Engineer: The target is an XRE family transcriptional regulator from Bacillaceae, possibly just one domain of it: MANYIESKLYNVVIGIKIRKLRTERKWTQEELAFRAGMDVTYISDLENGKRNPTNITMKAVAEALEIEYNEIYPTPEEIKEYN
The starting binder is a nanobody: EVQLVESGGGLVQPGGSLRLSCAASGRTFSIDILAWFRQAPGQEREFVAGILITYDLLLYADSVRGRFTNSRDNSKNTLYLQMNSLRAEDTAVYYCAARLPGNSFGPRSPSEYDYWGQGTLVTVSS

This is the structural model for those sequences.
Amino acid sequence: MANYIESKLYNVVIGIKIRKLRTERKWTQEELAFRAGMDVTYISDLENGKRNPTNITMKAVAEALEIEYNEIYPTPEEIKEYN
Amino acid sequence: EVQLVESGGGLVQPGGSLRLSCAASGRTFSIDILAWFRQAPGQEREFVAGILITYDLLLYADSVRGRFTNSRDNSKNTLYLQMNSLRAEDTAVYYCAARLPGNSFGPRSPSEYDYWGQGTLVTVSS
Repeated sequence: MANYIESKLYNVVIGIKIRKLRTERKWTQEELAFRAGMDVTYISDLENGKRNPTNITMKAVAEALEIEYNEIYPTPEEIKEYN
Repeated sequence: EVQLVESGGGLVQPGGSLRLSCAASGRTFSIDILAWFRQAPGQEREFVAGILITYDLLLYADSVRGRFTNSRDNSKNTLYLQMNSLRAEDTAVYYCAARLPGNSFGPRSPSEYDYWGQGTLVTVSS
């Protein structure tokens, strides 16, 4: 139970960060999906915290957003904001 | 275009319980966070509890975790705060707040919230 709750929170914060980064660029989810080489449904699920993405997926999204790979992952401080 | 009305405040003894209600009306379907804040005299408003609606995720300040329970009745657009094991330091005006979707990341700052209720006073005293 505790591990499930922690995993869900982590994936929610990832989704929040991706949504924030995308909307700062004024991109639609379709635009981010195109740039990352992914389905728009996958991007939507990812932003809504419904996916447990792989490191390969996260790298592709970070490259699409033109940010450093490590910037896409939540920090402990960011996790605490939503705990 | 969102109105929030708190109720349920009052005087209660230490160790007691109280249930606050926040009735939301207007264009409530667009709200992404509903939260409770409180403000003691001479203090800034501080986050108490919240719900991220899209994620069905409940948040609590460390000072109230395990004593307060946040919940929402979707059919009545009502946010509840069940406060148990009340202490003198819980004395404050409690505010309901709503945030519309935006680029902001942090749900715990009062500046992130677009709509506020009038507040309801909770006094915990012998």
How does it sit?

Analyst: Every structure and binding outcome here is computed, and none is measured. Numbering runs sequentially along each chain, without an antibody scheme. In CDR2, Y55 lies against target V12, I16 and N48, L57 meets target L9, and L52 and L59 rest on target Y82. In CDR3, F105 reaches across target V13, I16, K17, K20, E78 and Y82, while P107 and R108 engage target E81. Binder R108 and framework R65 hydrogen-bond to the backbone of target N83.

Engineer: By your best estimate, does T54→N + Y55→S + L57→Y strengthen, weaken or preserve binding?

Analyst: It strengthens it, by this estimate, and this design becomes the parent, our best so far. Binder Y57 spreads over target K8, L9 and V12 and hydrogen-bonds to the Y82 backbone, which leucine's side chain cannot do. N54 settles against target N48, while S55 gives up most of the old tyrosine's contacts. The new ring may outweigh that loss, though no mutation is isolated.

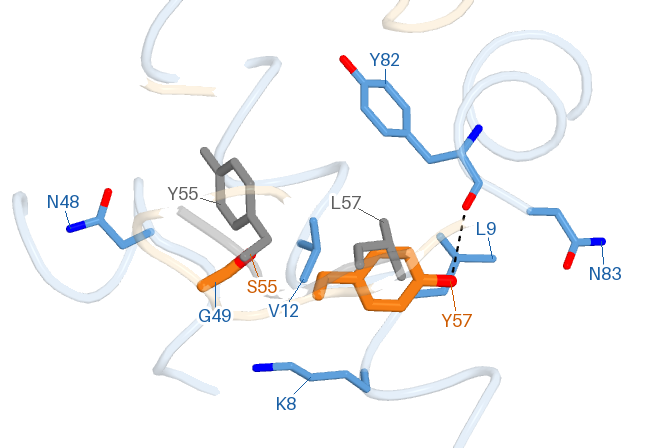
Y55→S and L57→Y near target K8, L9, V12, N48 and Y82, with old side chains gray, new ones orange and target residues blue. Throughout, dashed lines are the polar contacts of just the one model drawn; the text follows the consensus of the predictions, so the two can differ.

Engineer: Which way does L52→S + Y57→K + R108→K shift affinity?

Analyst: Sharply downward, in the prediction. No reliable pose emerges. The mutations remove the leucine on target Y82, the ring over target L9 and V12, and the arginine bonded to the target's E81 and N83 backbone. Any of these could matter.

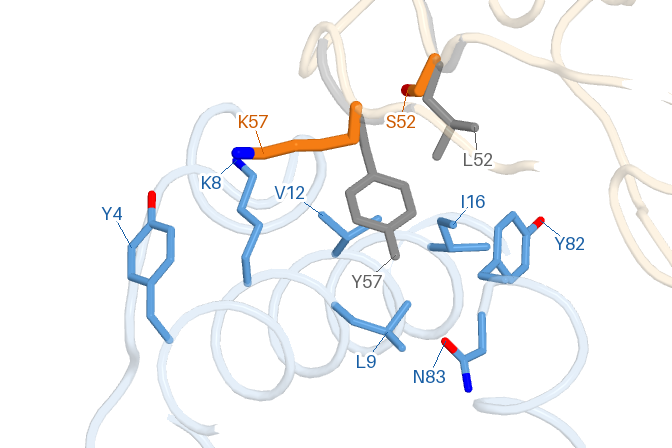
Y57→K and L52→S laid onto the parent's pose, near target K8, L9, V12, I16 and Y82.

Engineer: Describe how N103→G + S104→I binds compared with the parent.

Analyst: It is predicted to bind more tightly and becomes the parent. Neither old CDR3 residue held a steady contact. Now I104 lies against target K17, E78 and Y82, and its backbone hydrogen-bonds to Y82. Binder F105 leaves target I16 and K17 and picks up E77, while R65 loses its bond. Isoleucine plausibly suits the ring and the carbon stretches of those charged side chains. G103 only grazes the target but may help the loop rearrange.

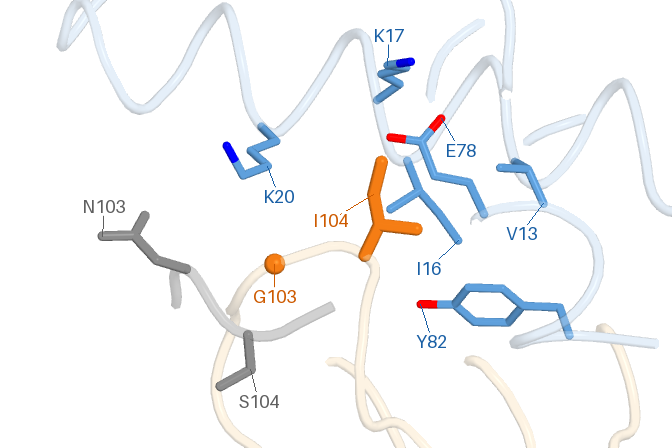
S104→I and N103→G near target K17, K20, E78 and Y82, with the old binder laid onto the new pose.

Engineer: Could Y57→G + G103→V cost the binder some grip?

Analyst: Yes, the modelled grip loosens greatly. Glycine at 57 abandons target K8, L9, V12 and Y82, whereas V103 brushes the target much as glycine did. New hydrogen bonds from binder F29 and R99 do not compensate. The missing ring is the likelier cause.

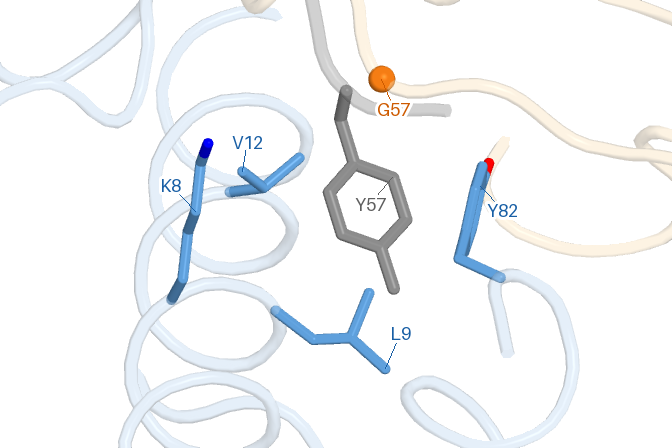
Y57→G beside target K8, L9, V12 and Y82.

Engineer: What is your estimate for N54→R + L59→F + I104→R?

Analyst: Binding is about preserved, by this estimate, so the parent stays. Binder R54 brings positive charge close to target R19, F59 keeps the contact with target Y82, and R104 loses isoleucine's packing. F105 returns to target V13 and I16, and R65 regains its bond, which may offset the costs.

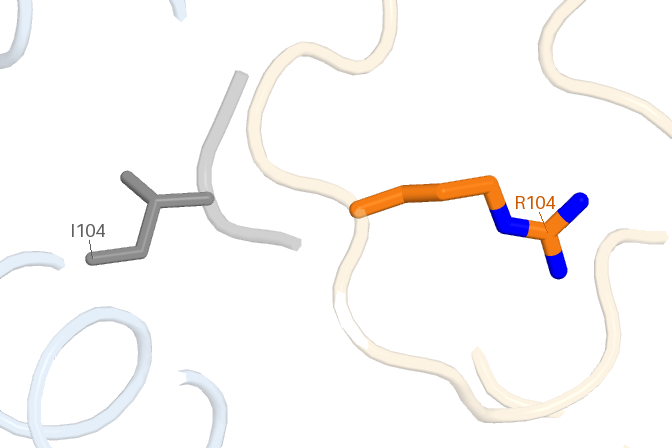
I104→R, with the old binder laid onto the new pose and no target residue close enough to draw.

Engineer: Predict the direction of affinity for L52→W + N54→Y.

Analyst: Downward; affinity likely drops steeply. The model cannot place this binder with confidence. Tryptophan may be too bulky for leucine's spot against target Y82, but binder 54, beside target N48, also grows, so the cause is uncertain.

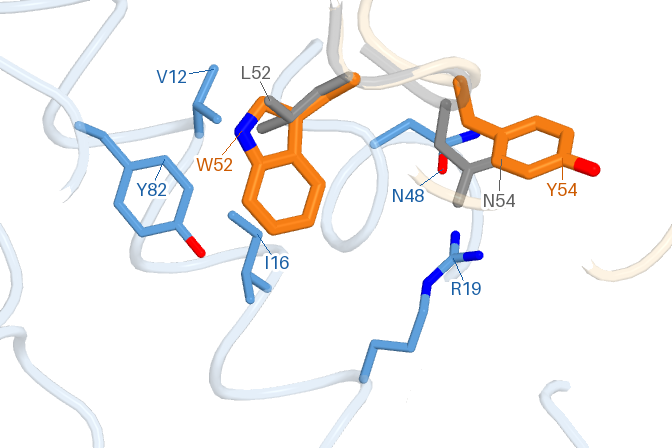
L52→W and N54→Y laid onto the parent's pose, near target V12, I16, R19, N48 and Y82.

Engineer: How does L52→W + G106→L compare with the parent?

Analyst: It is expected to bind far more weakly, again without a trustworthy pose. The parent's G106 bonds to target E81 through its backbone, which leucine could in principle also do. The shared W52 points toward crowding beside target Y82, without proving it.

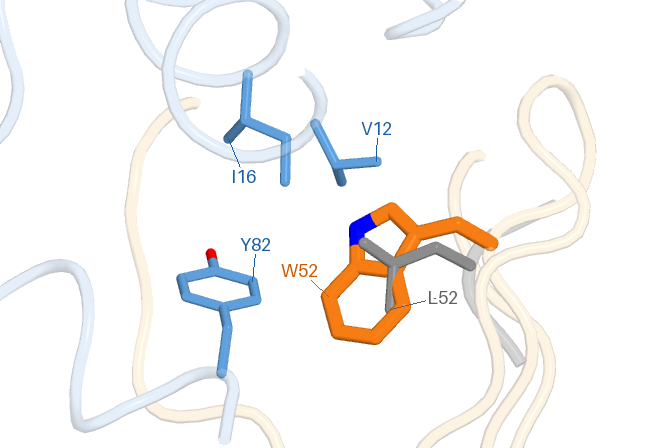
L52→W near target V12, I16 and Y82.

Engineer: Could L52→T alone loosen the grip?

Analyst: Yes, the computed grip loosens greatly. Threonine still touches target Y82, so the contacts alone do not explain it. A shorter, more polar side chain probably fills this hydrophobic spot poorly.

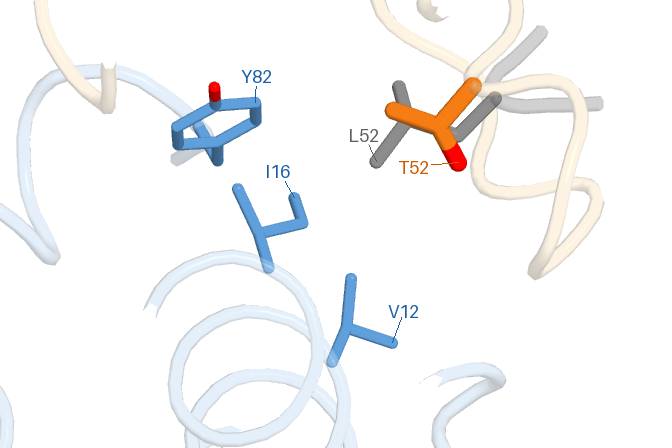
L52→T near target V12, I16 and Y82.

Engineer: Does P107→T strengthen, weaken or preserve binding?

Analyst: It strengthens predicted binding and is carried forward. Binder T107 keeps proline's packing against target E81 and Y82 and adds hydrogen bonds to E81 from both backbone and side chain. Proline has neither a backbone NH nor a hydroxyl, so these donors probably explain the gain, even as N54 eases off target N48.

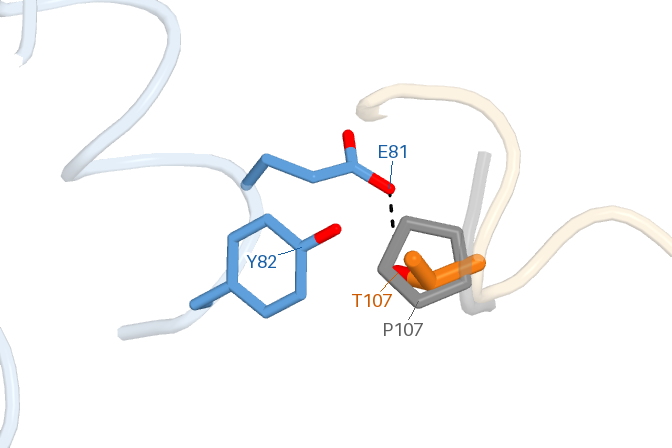
P107→T beside target E81 and Y82.

Engineer: Where does L59→I + F105→H move affinity?

Analyst: Downward; affinity likely drops. Binder F105 spanned target E77, E78 and E81, but histidine keeps only E78. I59 still meets target Y82, though Y57 stops resting on it. The smaller, more polar ring at 105 may cover the glutamates' carbon stretches less well.

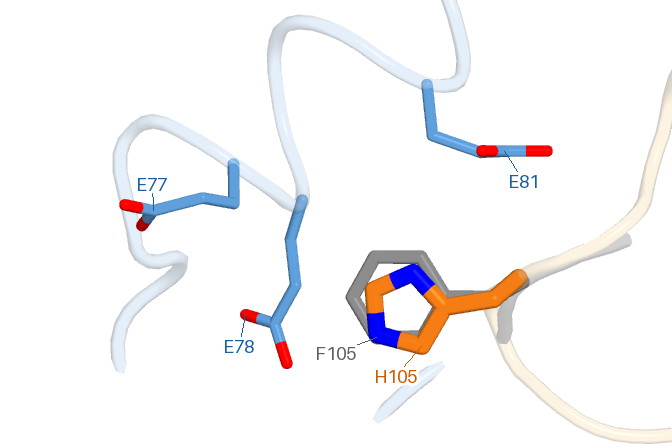
F105→H beside target E77, E78 and E81.

Engineer: Describe binding for L59→I + G106→K + S111→K.

Analyst: It is predicted to bind much as the parent does, and is not kept. K106 retains the backbone bond to target E81, and K111, like serine, makes no lasting contact. I59 stays on target Y82, and Y57 again loses that packing. This suggests histidine was the larger problem in the previous design.

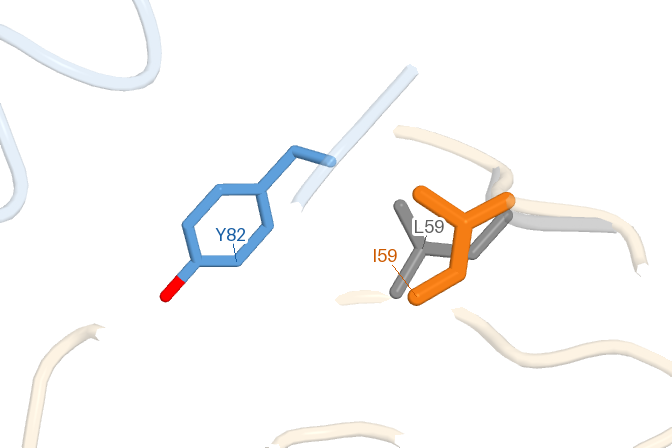
L59→I beside target Y82.

Engineer: Could G106→K by itself cost any grip?

Analyst: No, the modelled grip stays about as before, as does the parent. Binder 106 still bonds to target E81 through its backbone. The lysine forms no salt bridge, so placing positive charge near a glutamate brings no evident benefit here.

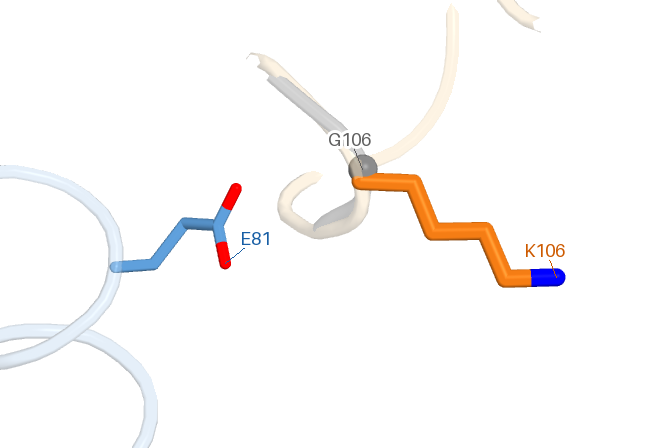
G106→K beside target E81.

Engineer: What is your best estimate for N54→Y + Y57→W?

Analyst: Binding strengthens, by this estimate, making this the parent. Binder N54 only skimmed target R19, N48 and K50, whereas Y54 lies against R19 and hydrogen-bonds to it. W57 still covers target K8, L9 and V12, and trades packing against Y82 for a bond to its backbone. L52 also gains target I16, while I104 loses its packing against Y82. Either ring could contribute, and Y54's presence here further implicates W52 in their earlier pairing.

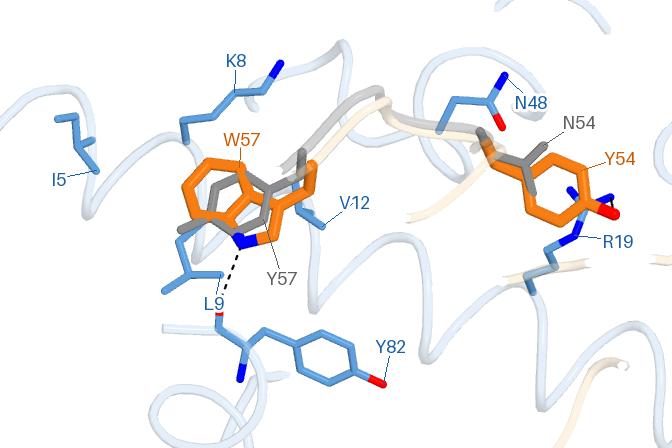
Y57→W and N54→Y near target K8, L9, V12, R19, N48 and Y82.

Engineer: Predict how I104→T + R108→N shifts affinity.

Analyst: Downward; affinity likely falls a long way, and no dependable pose forms. The parent's I104 nestles among target I16, K17, K20 and E78, and its R108 bonds to the backbone of target N83. Threonine offers less hydrophobic surface and asparagine less reach, so either could be responsible.

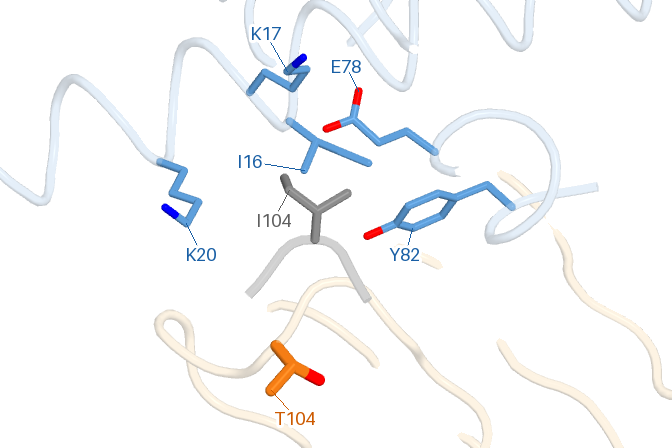
I104→T laid onto the parent's pose, near target I16, K17, K20, E78 and Y82.

Engineer: How does Y54→F + I104→T bind relative to the parent?

Analyst: Far more weakly, according to the prediction. Without the hydroxyl, F54 leaves target R19 for N48. T104 holds no stable contact, F105 shifts toward target K17 and Y82, and G106 loses its bond to target E81. T104 is a suspect in both designs, though never isolated, and arginine there was tolerated alongside other mutations.

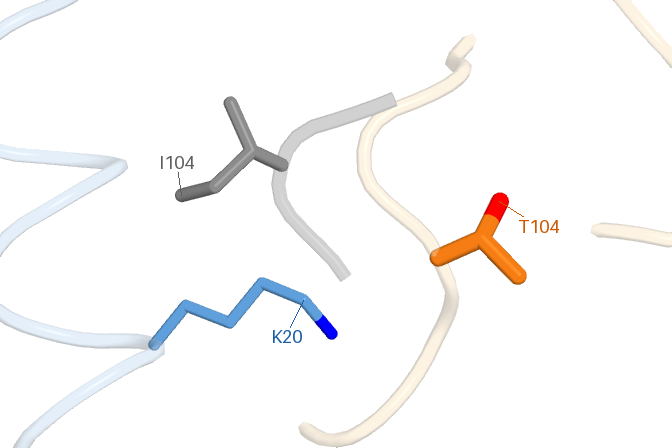
I104→T near target K20, with the old binder laid onto the new pose.

Engineer: Could F105→V cost some of the binder's hold?

Analyst: Yes, the predicted hold loosens. Valine touches target E81 but no longer E77 or E78, and binder T107 loses its packing against E81. Together with the histidine result, this suggests the position needs a broad nonpolar side chain.

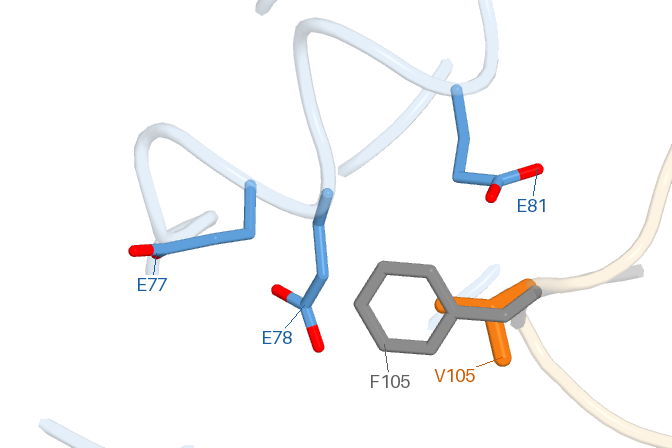
F105→V beside target E77, E78 and E81.

Engineer: Would you estimate that G106→A strengthens, weakens or preserves binding?

Analyst: It roughly preserves it, by this estimate, and the parent stands. The backbone bond to target E81 survives, and binder I104 regains packing against target Y82 without clear benefit. As with lysine, the backbone seems to do the work.

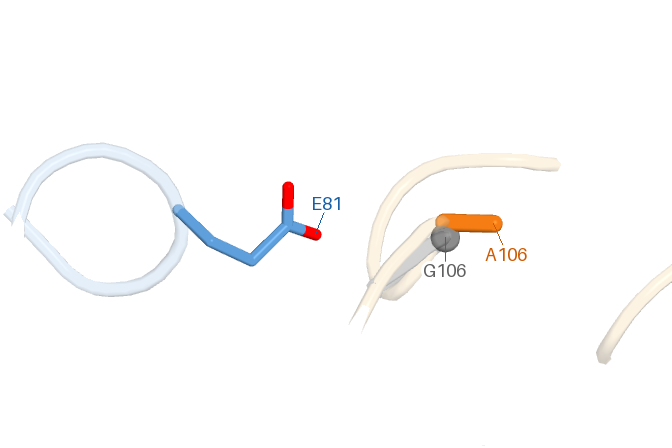
G106→A beside target E81.

Engineer: Which direction does affinity take with L52→F + T107→V?

Analyst: Downward; affinity likely drops. Binder F52 keeps target I16 but loses Y82. V107 retains threonine's packing and backbone bond, yet lacks the hydroxyl that bonded to target E81. Both losses may count.

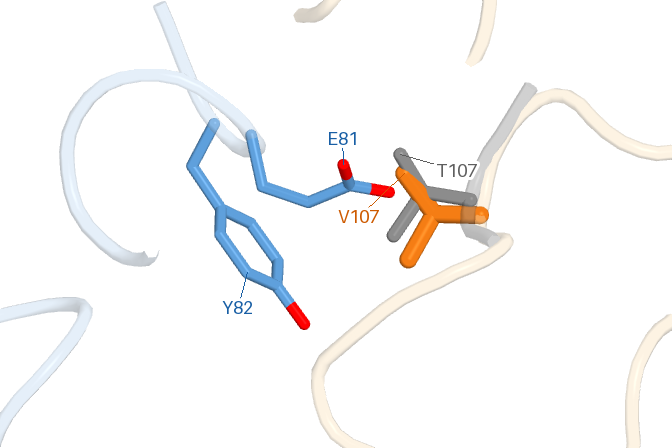
T107→V beside target E81 and Y82.

Engineer: Which design is best overall?

Analyst: The one carrying T54→Y + Y55→S + L57→W + N103→G + S104→I + P107→T relative to the start. It is predicted to bind far better than the starting nanobody, with a confidently modelled interface.

Its sequence is: EVQLVESGGGLVQPGGSLRLSCAASGRTFSIDILAWFRQAPGQEREFVAGILIYSDWLLYADSVRGRFTNSRDNSKNTLYLQMNSLRAEDTAVYYCAARLPGGIFGTRSPSEYDYWGQGTLVTVSS

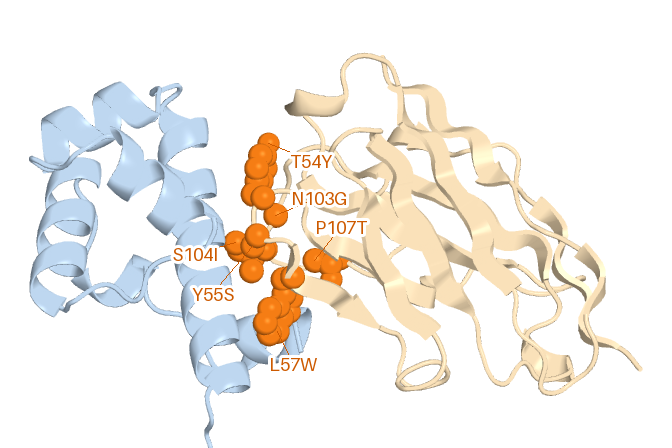
The whole final complex, with the target pale blue, the binder pale orange and side chains that differ from the start as orange spheres.

Engineer: So what does this target want from a binder?

Analyst: The predictions favor nonpolar cover over its helices, supported by hydrogen bonds around E81, Y82 and N83. In CDR2, that means leucine at 52 against target I16 and Y82, a large aromatic hydrogen-bond donor at 57 over target K8, L9 and V12, and probably tyrosine at 54 against target R19. Position 59 tolerates several hydrophobic side chains beside target Y82.

In CDR3, they favor isoleucine at 104 among target I16, K17, K20 and E78, phenylalanine at 105 across target E77, E78 and E81, and threonine at 107 bonding to E81. Position 106 contributes its backbone and accepts glycine, alanine or lysine. R108 is worth keeping, though its role is never isolated.

The clearest things to avoid are threonine at 52 and valine at 105. Designs with other replacements at 52, glycine or lysine at 57, threonine at 104, histidine at 105 or valine at 107 are also predicted to bind worse, although those mutations always come with others.